Substitutions in an antibody Fv against a Mucorales CENP-V/GFA protein

The target is a CENP-V/GFA domain-containing protein from Mucorales: MSSTTPLKGSCLCGNVKLTLKGNPVKVMTCYCVHCQKSGSAPYQTNAIFPTDQIEIDDPQGFIKMYSVPKEEVNSGFEKQKYFCSNCGCPLFNRPMKHQGTKTVVKTGILDAPAGSGIPGSDVLKPAVEIFTKDRASYVAPIEGCAQFEKAA

The starting antibody Fv, numbered sequentially along its heavy (H:) and light (L:) chains, is: VH: QVQLVQSGAEVKKPGSSVKVSCKASGGTFSTSAISWVRQAPGQGLEYLGYINLNTLITRYNQKFKGRVTITADKSTSTAYMELSSLRSEDTAVYYCARSGDEERGGNAFGYWGQGTMVTVSS VL: DVVMTQSPLSLPVTLGQPASISCRSSQSVVNINGINQLYWFQQRPGQSPRRLIYKASNRSSGVPDRFSGSGSGTDFTLKISRVEAEDVGVYYCMQLQDFPITFGQGTKLEIK

Backbone model:
Amino acid sequence: MSSTTPLKGSCLCGNVKLTLKGNPVKVMTCYCVHCQKSGSAPYQTNAIFPTDQIEIDDPQGFIKMYSVPKEEVNSGFEKQKYFCSNCGCPLFNRPMKHQGTKTVVKTGILDAPAGSGIPGSDVLKPAVEIFTKDRASYVAPIEGCAQFEKAA
Amino acid sequence: QVQLVQSGAEVKKPGSSVKVSCKASGGTFSTSAISWVRQAPGQGLEYLGYINLNTLITRYNQKFKGRVTITADKSTSTAYMELSSLRSEDTAVYYCARSGDEERGGNAFGYWGQGTMVTVSS
Amino acid sequence: DVVMTQSPLSLPVTLGQPASISCRSSQSVVNINGINQLYWFQQRPGQSPRRLIYKASNRSSGVPDRFSGSGSGTDFTLKISRVEAEDVGVYYCMQLQDFPITFGQGTKLEIK
Repeated sequence: MSSTTPLKGSCLCGNVKLTLKGNPVKVMTCYCVHCQKSGSAPYQTNAIFPTDQIEIDDPQGFIKMYSVPKEEVNSGFEKQKYFCSNCGCPLFNRPMKHQGTKTVVKTGILDAPAGSGIPGSDVLKPAVEIFTKDRASYVAPIEGCAQFEKAA
Repeated sequence: QVQLVQSGAEVKKPGSSVKVSCKASGGTFSTSAISWVRQAPGQGLEYLGYINLNTLITRYNQKFKGRVTITADKSTSTAYMELSSLRSEDTAVYYCARSGDEERGGNAFGYWGQGTMVTVSS
Repeated sequence: DVVMTQSPLSLPVTLGQPASISCRSSQSVVNINGINQLYWFQQRPGQSPRRLIYKASNRSSGVPDRFSGSGSGTDFTLKISRVEAEDVGVYYCMQLQDFPITFGQGTKLEIK
């Protein structure tokens, strides 16, 4: 598969699709409480893209947004969380720290590339783990990732 | 029940723009998407694009080369489609359609506006 | 773009007889969950399109049971078991799997 091939992602019900062009700025696994609550899981793995490199296909209008007000966010800026209202799947965030120019894609929504033999979750590997102070005791650190107890 | 009412017919000159409105009544405006579809006289259906009524995120058919803009006003429950740099081949009936609805799993395109005839002539 | 090809484009039918319309897509219209994103519409003369069938085989509310849809992947069929006078119009298939949404050319159903 060519390294220039766009990545594809979709929600659980398949009605919302994303195309990710180019390379992410950073891929990281986050253990903070917001990521745990948002994914109902011990962590979420996030890929940061410039917003203009993301195409969203949602002709049925299933994407909804939940605003986390600036008072409840460590950065002090509103965070917009986008999810599929049909299936509940978390899709991406737009932290307003960057005025919406960065989109934080949840890598769990990535589709397995055709003919690759790897799951979609293996397509973008994290280089960094953040908020490791909140990591559940049964979750081991990822080998080869830089470790940060809070934000990097 | 859910009803989509479009603005009236328009006659336009080449090179100008047209803005067609689509007002929703009955049902919930912000829980779905509005799509725009056109039909030239005696021809088939052609998709222009959509707007998500909650997030206002849009996507347009690349065929129109940036000539189409779709917007919505939640306070009036109205979606708009603007087509610029009009040509004679843009003569068509323009439909809005609710591309999703309250039923889960894709009751897409279950409600259509009555259509708006746009005639482009010199 | 996904090309949707309908056959026949013109379908004269005797009242009370069956009718069948084929729709083929240039690529699969199946989503990640195996669901066919294929829809059928009826457009009566002078009217807006009306959805008949969603997700290949599900009848919309208010659509008579003489209408049925079948098929999967790239090959789909709309059947009318007994054609009635009010069935006159143009029938379109539509795929919702890949942007942009695309329609077949239409099949004009007429009473002989």

All structures and outcomes here are computed predictions, plausible but untested by experiment.

The first mutant pairs H:p.Asn107Arg with L:p.Phe99Met, and the modelled interface improves greatly. In CDR-H3, H:Asn107 has no stable partner, whereas the arginine lies against target Gln60 and Phe62 and hydrogen-bonds to the backbone of Gln60 and Gly61. The backbones of H:Gly106 and H:Arg107 also bond to target Gln60. In CDR-L3, methionine simply inherits the contact with target Asp57, so the arginine's reach and hydrogen-bond donors are the likelier cause. Both substitutions enter the baseline, the best design so far.

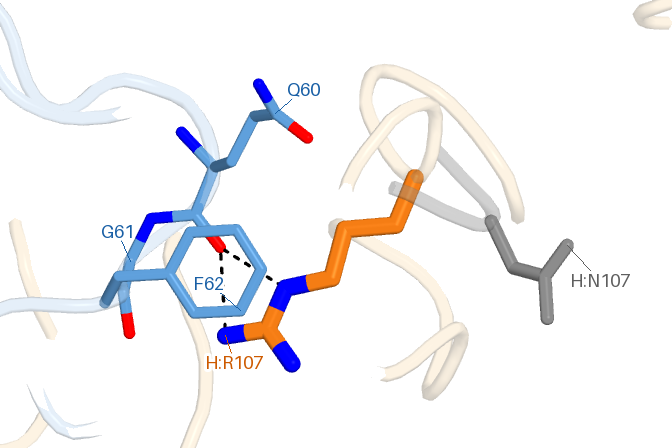
H:p.Asn107Arg, with the old side chain gray, the new one orange, and target Gln60, Gly61 and Phe62 blue. Dashes in these pictures mark polar contacts in a single prediction; the text goes by what most predictions agree on, which may be fewer bonds.

Combining H:p.Thr31Glu, H:p.Ala108Leu and L:p.Asn31His gives a mutant that scores below the baseline. H:Glu31 stays peripheral, the leucine meets target Pro59 and Gln60, and the CDR-L1 histidine gains contacts with target Ser10 and Gly14. However, hydrogen bonds to target Met65, Gly61 and Lys17 disappear elsewhere, which may outweigh the gains. The mutant is dropped.

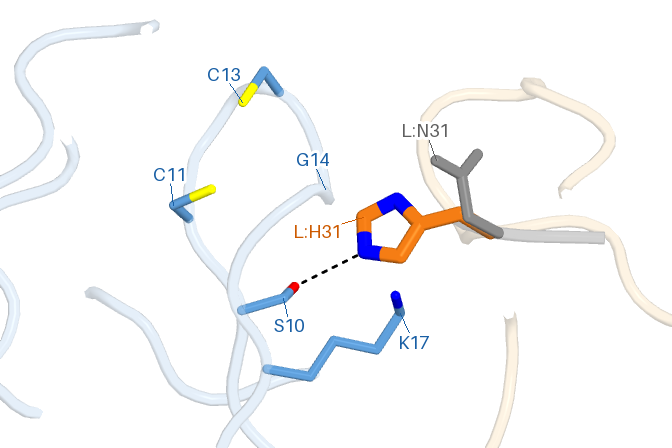
L:p.Asn31His beside target Ser10, Cys13 and Gly14.

With H:p.Thr55Trp, H:p.Glu103Val and L:p.Leu96Val, the modelled interface deteriorates sharply. In CDR-H2, H:Thr55 nestles against target Ile63, Lys64 and Tyr82. Tryptophan keeps only Tyr82, and neighbouring H:Asn54 loses its bond to the target Met65 backbone, suggesting that the ring is too large. The shorter L:Val96 gives up packing against target Pro59 and Gln60, while H:Val103 remains marginal. The baseline stands.

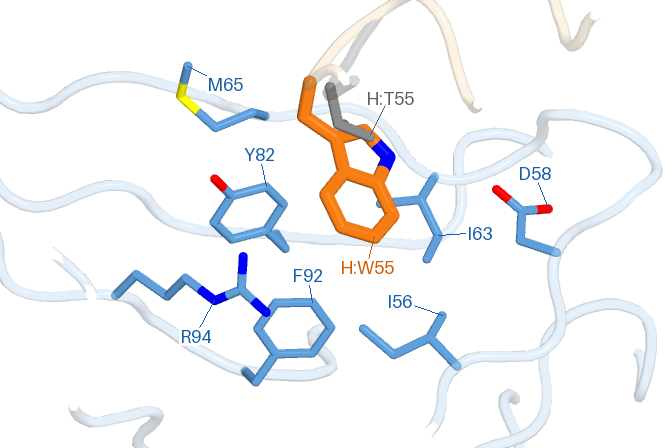
H:p.Thr55Trp among target Ile63, Met65 and Tyr82.

A mutant carrying H:p.Thr31Glu, H:p.Ser32Gly and L:p.Gln97Glu scores above the baseline. In CDR-H1, two glancing contacts become firmer: H:Glu31 rests against target Lys64, and H:Gly32 forms a backbone-to-backbone hydrogen bond with target Gly61, perhaps helped by glycine's flexibility. L:Glu97 keeps its backbone bond to target Lys17, and its negative charge takes over the salt bridge previously made by L:Asp98. Their separate contributions are unknown, and all three join the baseline.

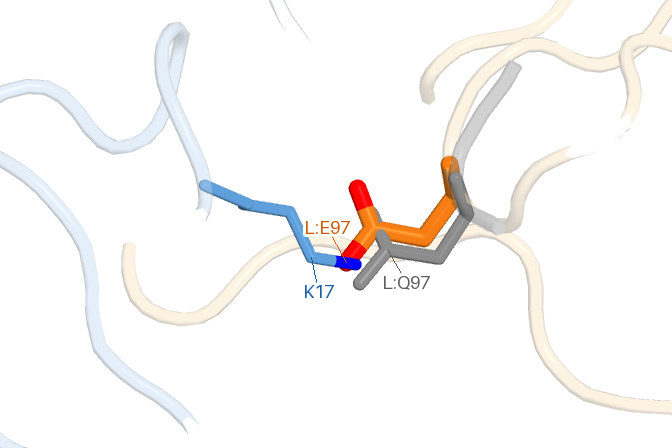
L:p.Gln97Glu next to target Lys17.

The CDR-H3 substitutions H:p.Ser99Val and H:p.Ala108Leu leave the mutant about level with the baseline. The small original residues only graze target Gln60, whereas both larger ones pack against it and the leucine also reaches Pro59. The bond from H:Gly32 to target Gly61 is lost, possibly cancelling the benefit. Neither is kept.

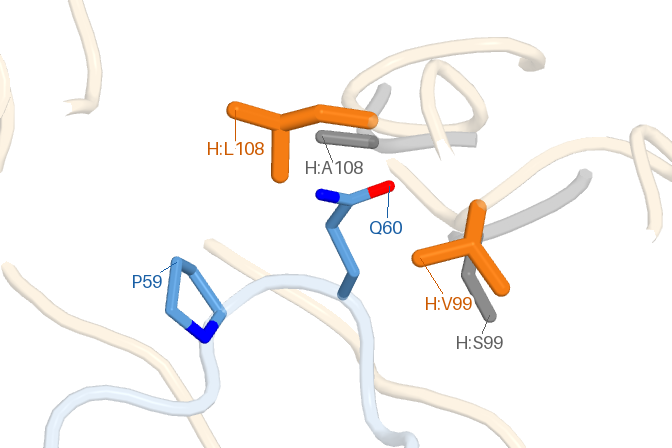
H:p.Ala108Leu and H:p.Ser99Val with target Pro59 and Gln60.

Pairing H:p.Ser99Asp with H:p.Gly105Ser produces a mutant that scores far below the baseline. The aspartate finds no lasting partner, the serine only brushes the target, and H:Gly106 and H:Arg107 lose their backbone bonds to target Gln60. An added charge or the loss of a flexible glycine may reshape CDR-H3. Both are discarded.

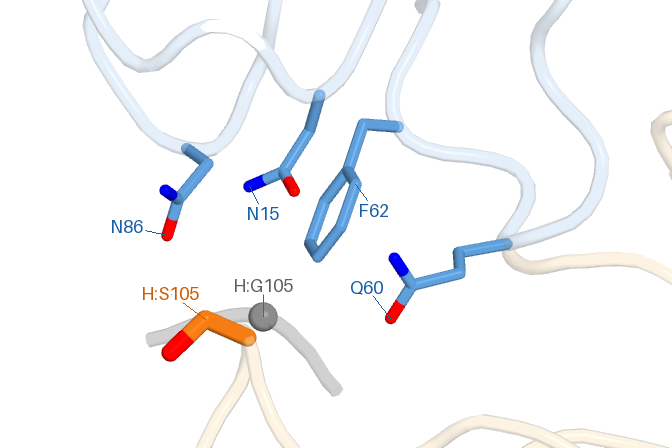
H:p.Gly105Ser near target Asn15, Gln60, Phe62 and Asn86.

Under H:p.Ala108Leu, L:p.Ile35Asp and L:p.Asp98Gln, the modelled interface holds steady. Leucine again covers target Pro59 and Gln60 without evident benefit. L:Asp35 and L:Gln98 replace residues with no stable contact and only skim target Cys13 and Lys17, respectively. The baseline is retained.

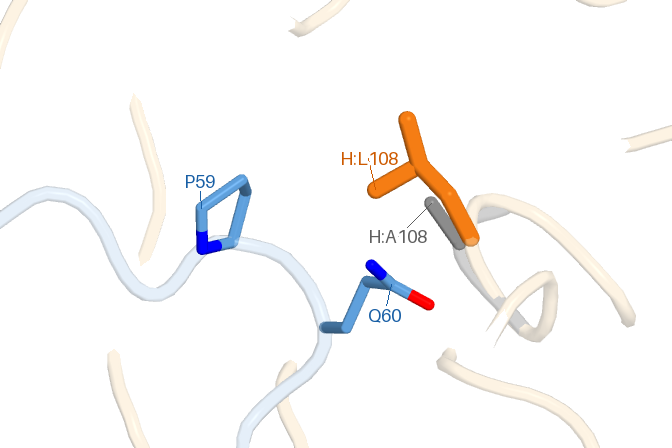
H:p.Ala108Leu beside target Pro59 and Gln60.

The mutant with H:p.Glu31Trp, H:p.Tyr50Met and H:p.Asn52Phe scores far below the baseline. It cannot be placed reliably on the target, so only the old contacts offer clues. H:Tyr50 hydrogen-bonds to the backbone of target Ile56 and Asp58, and H:Asn52 to target Asp58 and the Ile63 backbone. Methionine and phenylalanine lack the hydroxyl and amide that make these bonds, a plausible explanation, though the tryptophan may contribute. None is adopted.

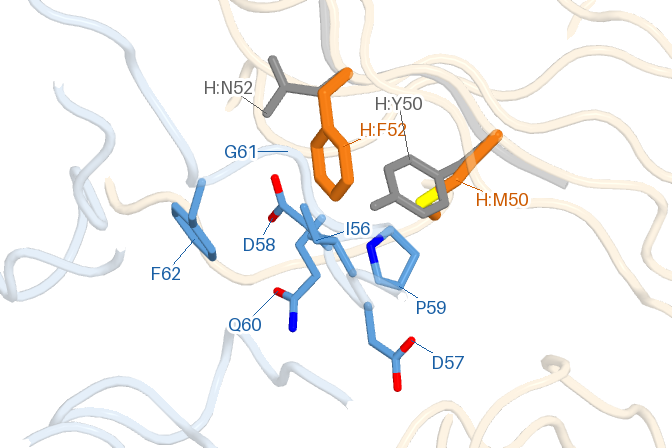
H:p.Asn52Phe and H:p.Tyr50Met, overlaid on the baseline's pose, with target Ile56 through Phe62.

When H:p.Glu31Asn accompanies L:p.Ser60Asp, the modelled interface deteriorates. The asparagine exchanges packing against target Lys64 for a hydrogen bond, but H:Gly32 and H:Gly106 lose their bonds to target Gly61 and Gln60. Neither L:Ser60 nor its replacement in CDR-L2 engages the target, making the heavy-chain change the likelier cause. The baseline stays.

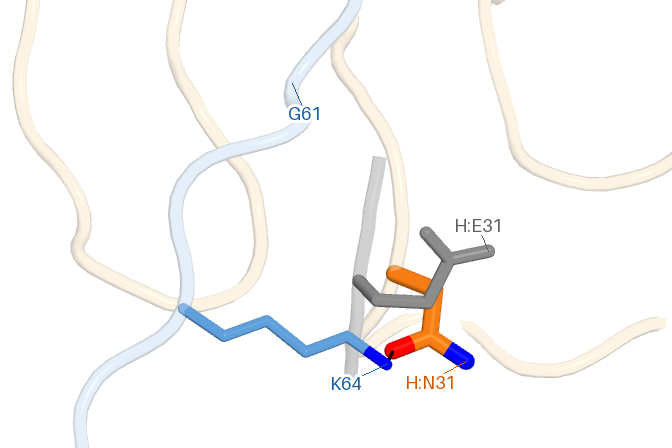
H:p.Glu31Asn with target Gly61 and Lys64.

Together, H:p.Asn54Tyr, H:p.Arg107Tyr and L:p.Leu96Ile score far below the baseline. H:Tyr54 preserves the bond to the target Met65 backbone and adds packing, and L:Ile96 leans on target Gln60. H:Tyr107, though, hardly reaches Gln60, and the arginine's network vanishes along with the bonds from H:Gly32 and H:Gly106. This fits the inference that the arginine matters, and the mutant is set aside.

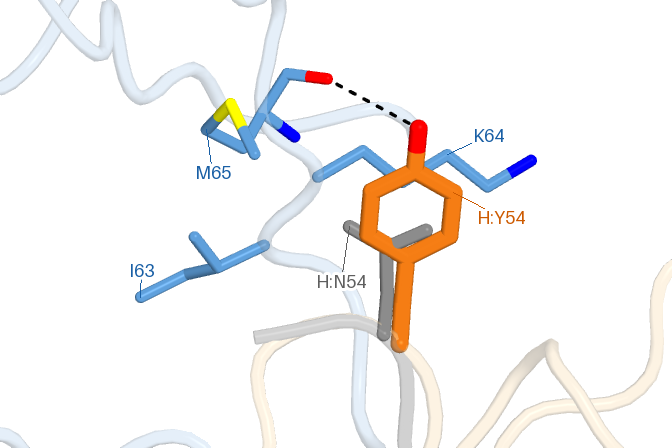
H:p.Asn54Tyr alongside target Ile63, Lys64 and Met65.

Introducing H:p.Ser99Val with L:p.Asn58Asp makes little difference to the modelled interface. Valine again packs against target Gln60 while the H:Gly32 bond to target Gly61 is lost, apparently an even trade. The CDR-L2 position has no stable contact before or after. Neither substitution is carried forward.

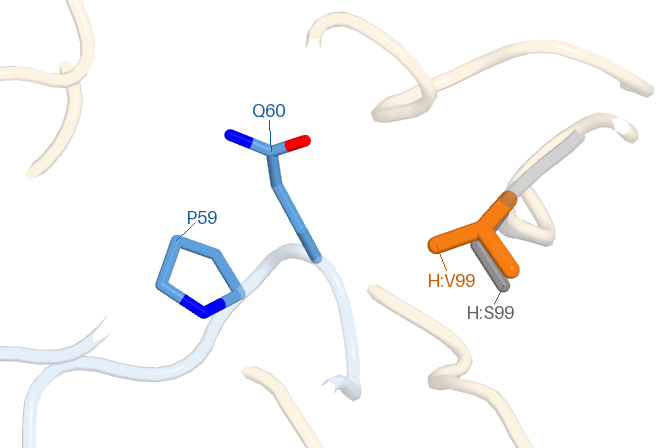
H:p.Ser99Val near target Pro59 and Gln60.

With L:p.Asn31His and L:p.Leu96Phe, the mutant scores far below the baseline. Both rings turn faint contacts into close ones: histidine bonds to the backbone of target Cys13 and Gly14, and phenylalanine presses against target Pro59 and Gln60. Meanwhile, H:Gly106 and H:Arg107 lose their backbone bonds to Gln60, and the arginine also releases target Gly61. The added bulk may displace CDR-H3. Both are rejected.

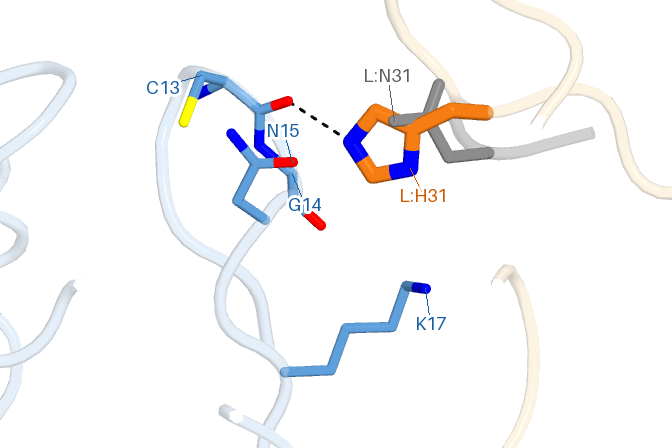
L:p.Asn31His with target Cys13, Gly14, Asn15 and Lys17.

After H:p.Ser35Arg and H:p.Gly105Arg, the modelled interface deteriorates markedly. H:Arg35 packs against target Pro59 and bonds to its backbone, where serine made only slight contact, while H:Arg105 gains no firm partner. H:Arg107 loses its bonds to the backbone of target Gln60 and Gly61, and H:Ile57 leaves target Tyr82. The long, positive side chains may crowd or repel the existing arginine. The baseline is unchanged.

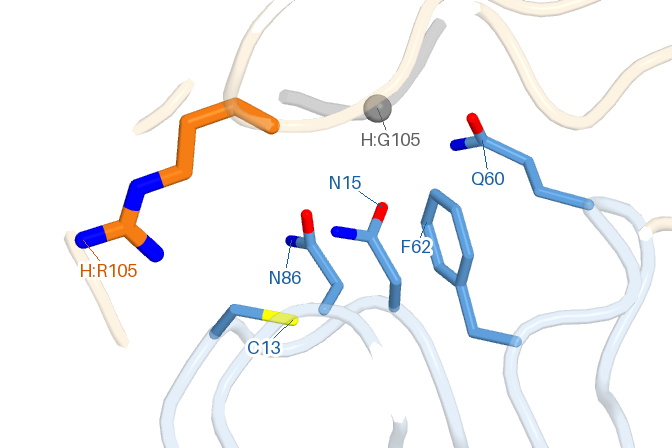
H:p.Gly105Arg near target Gln60, Phe62 and Asn86.

A mutant combining H:p.Thr55Met, L:p.Met99Tyr and L:p.Ile101Val scores far below the baseline. H:Met55 keeps target Tyr82 but swaps Ile63 and Lys64 for Met65, and H:Asn54 loses its hydrogen bond, just as it does beside tryptophan. L:Tyr99 still meets target Asp57, whereas L:Val101, a carbon smaller than isoleucine, loses target Pro59. Either disrupted site could be responsible, and none of these substitutions is kept.

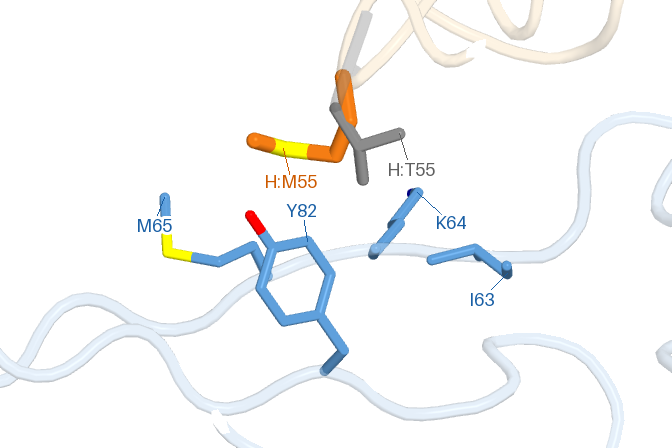
H:p.Thr55Met among target Ile63, Lys64, Met65 and Tyr82.

The best design overall carries H:p.Thr31Glu, H:p.Ser32Gly, H:p.Asn107Arg, L:p.Gln97Glu and L:p.Phe99Met. It scores far above the start, with a confidently predicted interface, and its sequence is: VH: QVQLVQSGAEVKKPGSSVKVSCKASGGTFSEGAISWVRQAPGQGLEYLGYINLNTLITRYNQKFKGRVTITADKSTSTAYMELSSLRSEDTAVYYCARSGDEERGGRAFGYWGQGTMVTVSS VL: DVVMTQSPLSLPVTLGQPASISCRSSQSVVNINGINQLYWFQQRPGQSPRRLIYKASNRSSGVPDRFSGSGSGTDFTLKISRVEAEDVGVYYCMQLEDMPITFGQGTKLEIK

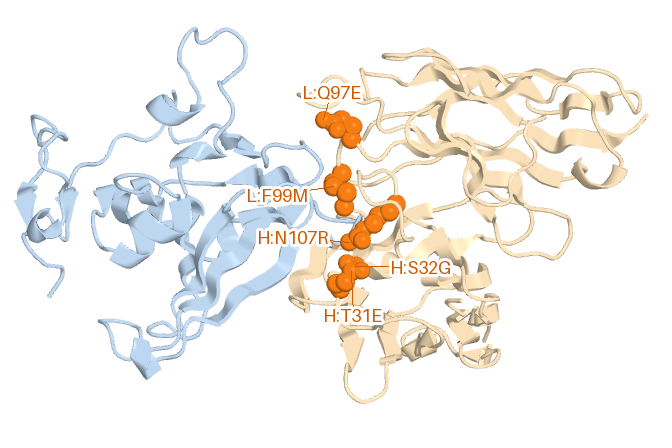
The whole final complex, with the target pale blue, the binder pale orange and side chains that differ from the start as orange spheres.

The predictions favor a binder that hydrogen-bonds to the target loop from Asp58 to Phe62 and its flanking strands, often through the target's backbone. H:Arg107 supplies a long hydrogen-bond donor, supported by the H:Gly106 backbone. CDR-H2 contributes polar groups at H:Tyr50, H:Asn52 and H:Asn54, with compact H:Thr55 and hydrophobic H:Ile57 against target Tyr82, while L:Ile101 covers target Pro59. Around this core, the favored design has complementary charges, with H:Arg59 facing target Glu55 and Asp57, L:Glu97 facing target Lys17, and H:Glu31, next to flexible H:Gly32, facing target Lys64.

Because every mutant bundles substitutions, the cautions are inferences. The predictions argue against enlarging H:Thr55, putting nonpolar residues in place of H:Tyr50 and H:Asn52, introducing histidine at L:Asn31, or replacing H:Gly105, H:Arg107 or L:Leu96. Extra packing around target Pro59 and Gln60 brings no evident gain, and every mutant that loses hydrogen bonds from H:Gly106 or H:Arg107 scores below its baseline, whatever contacts it adds.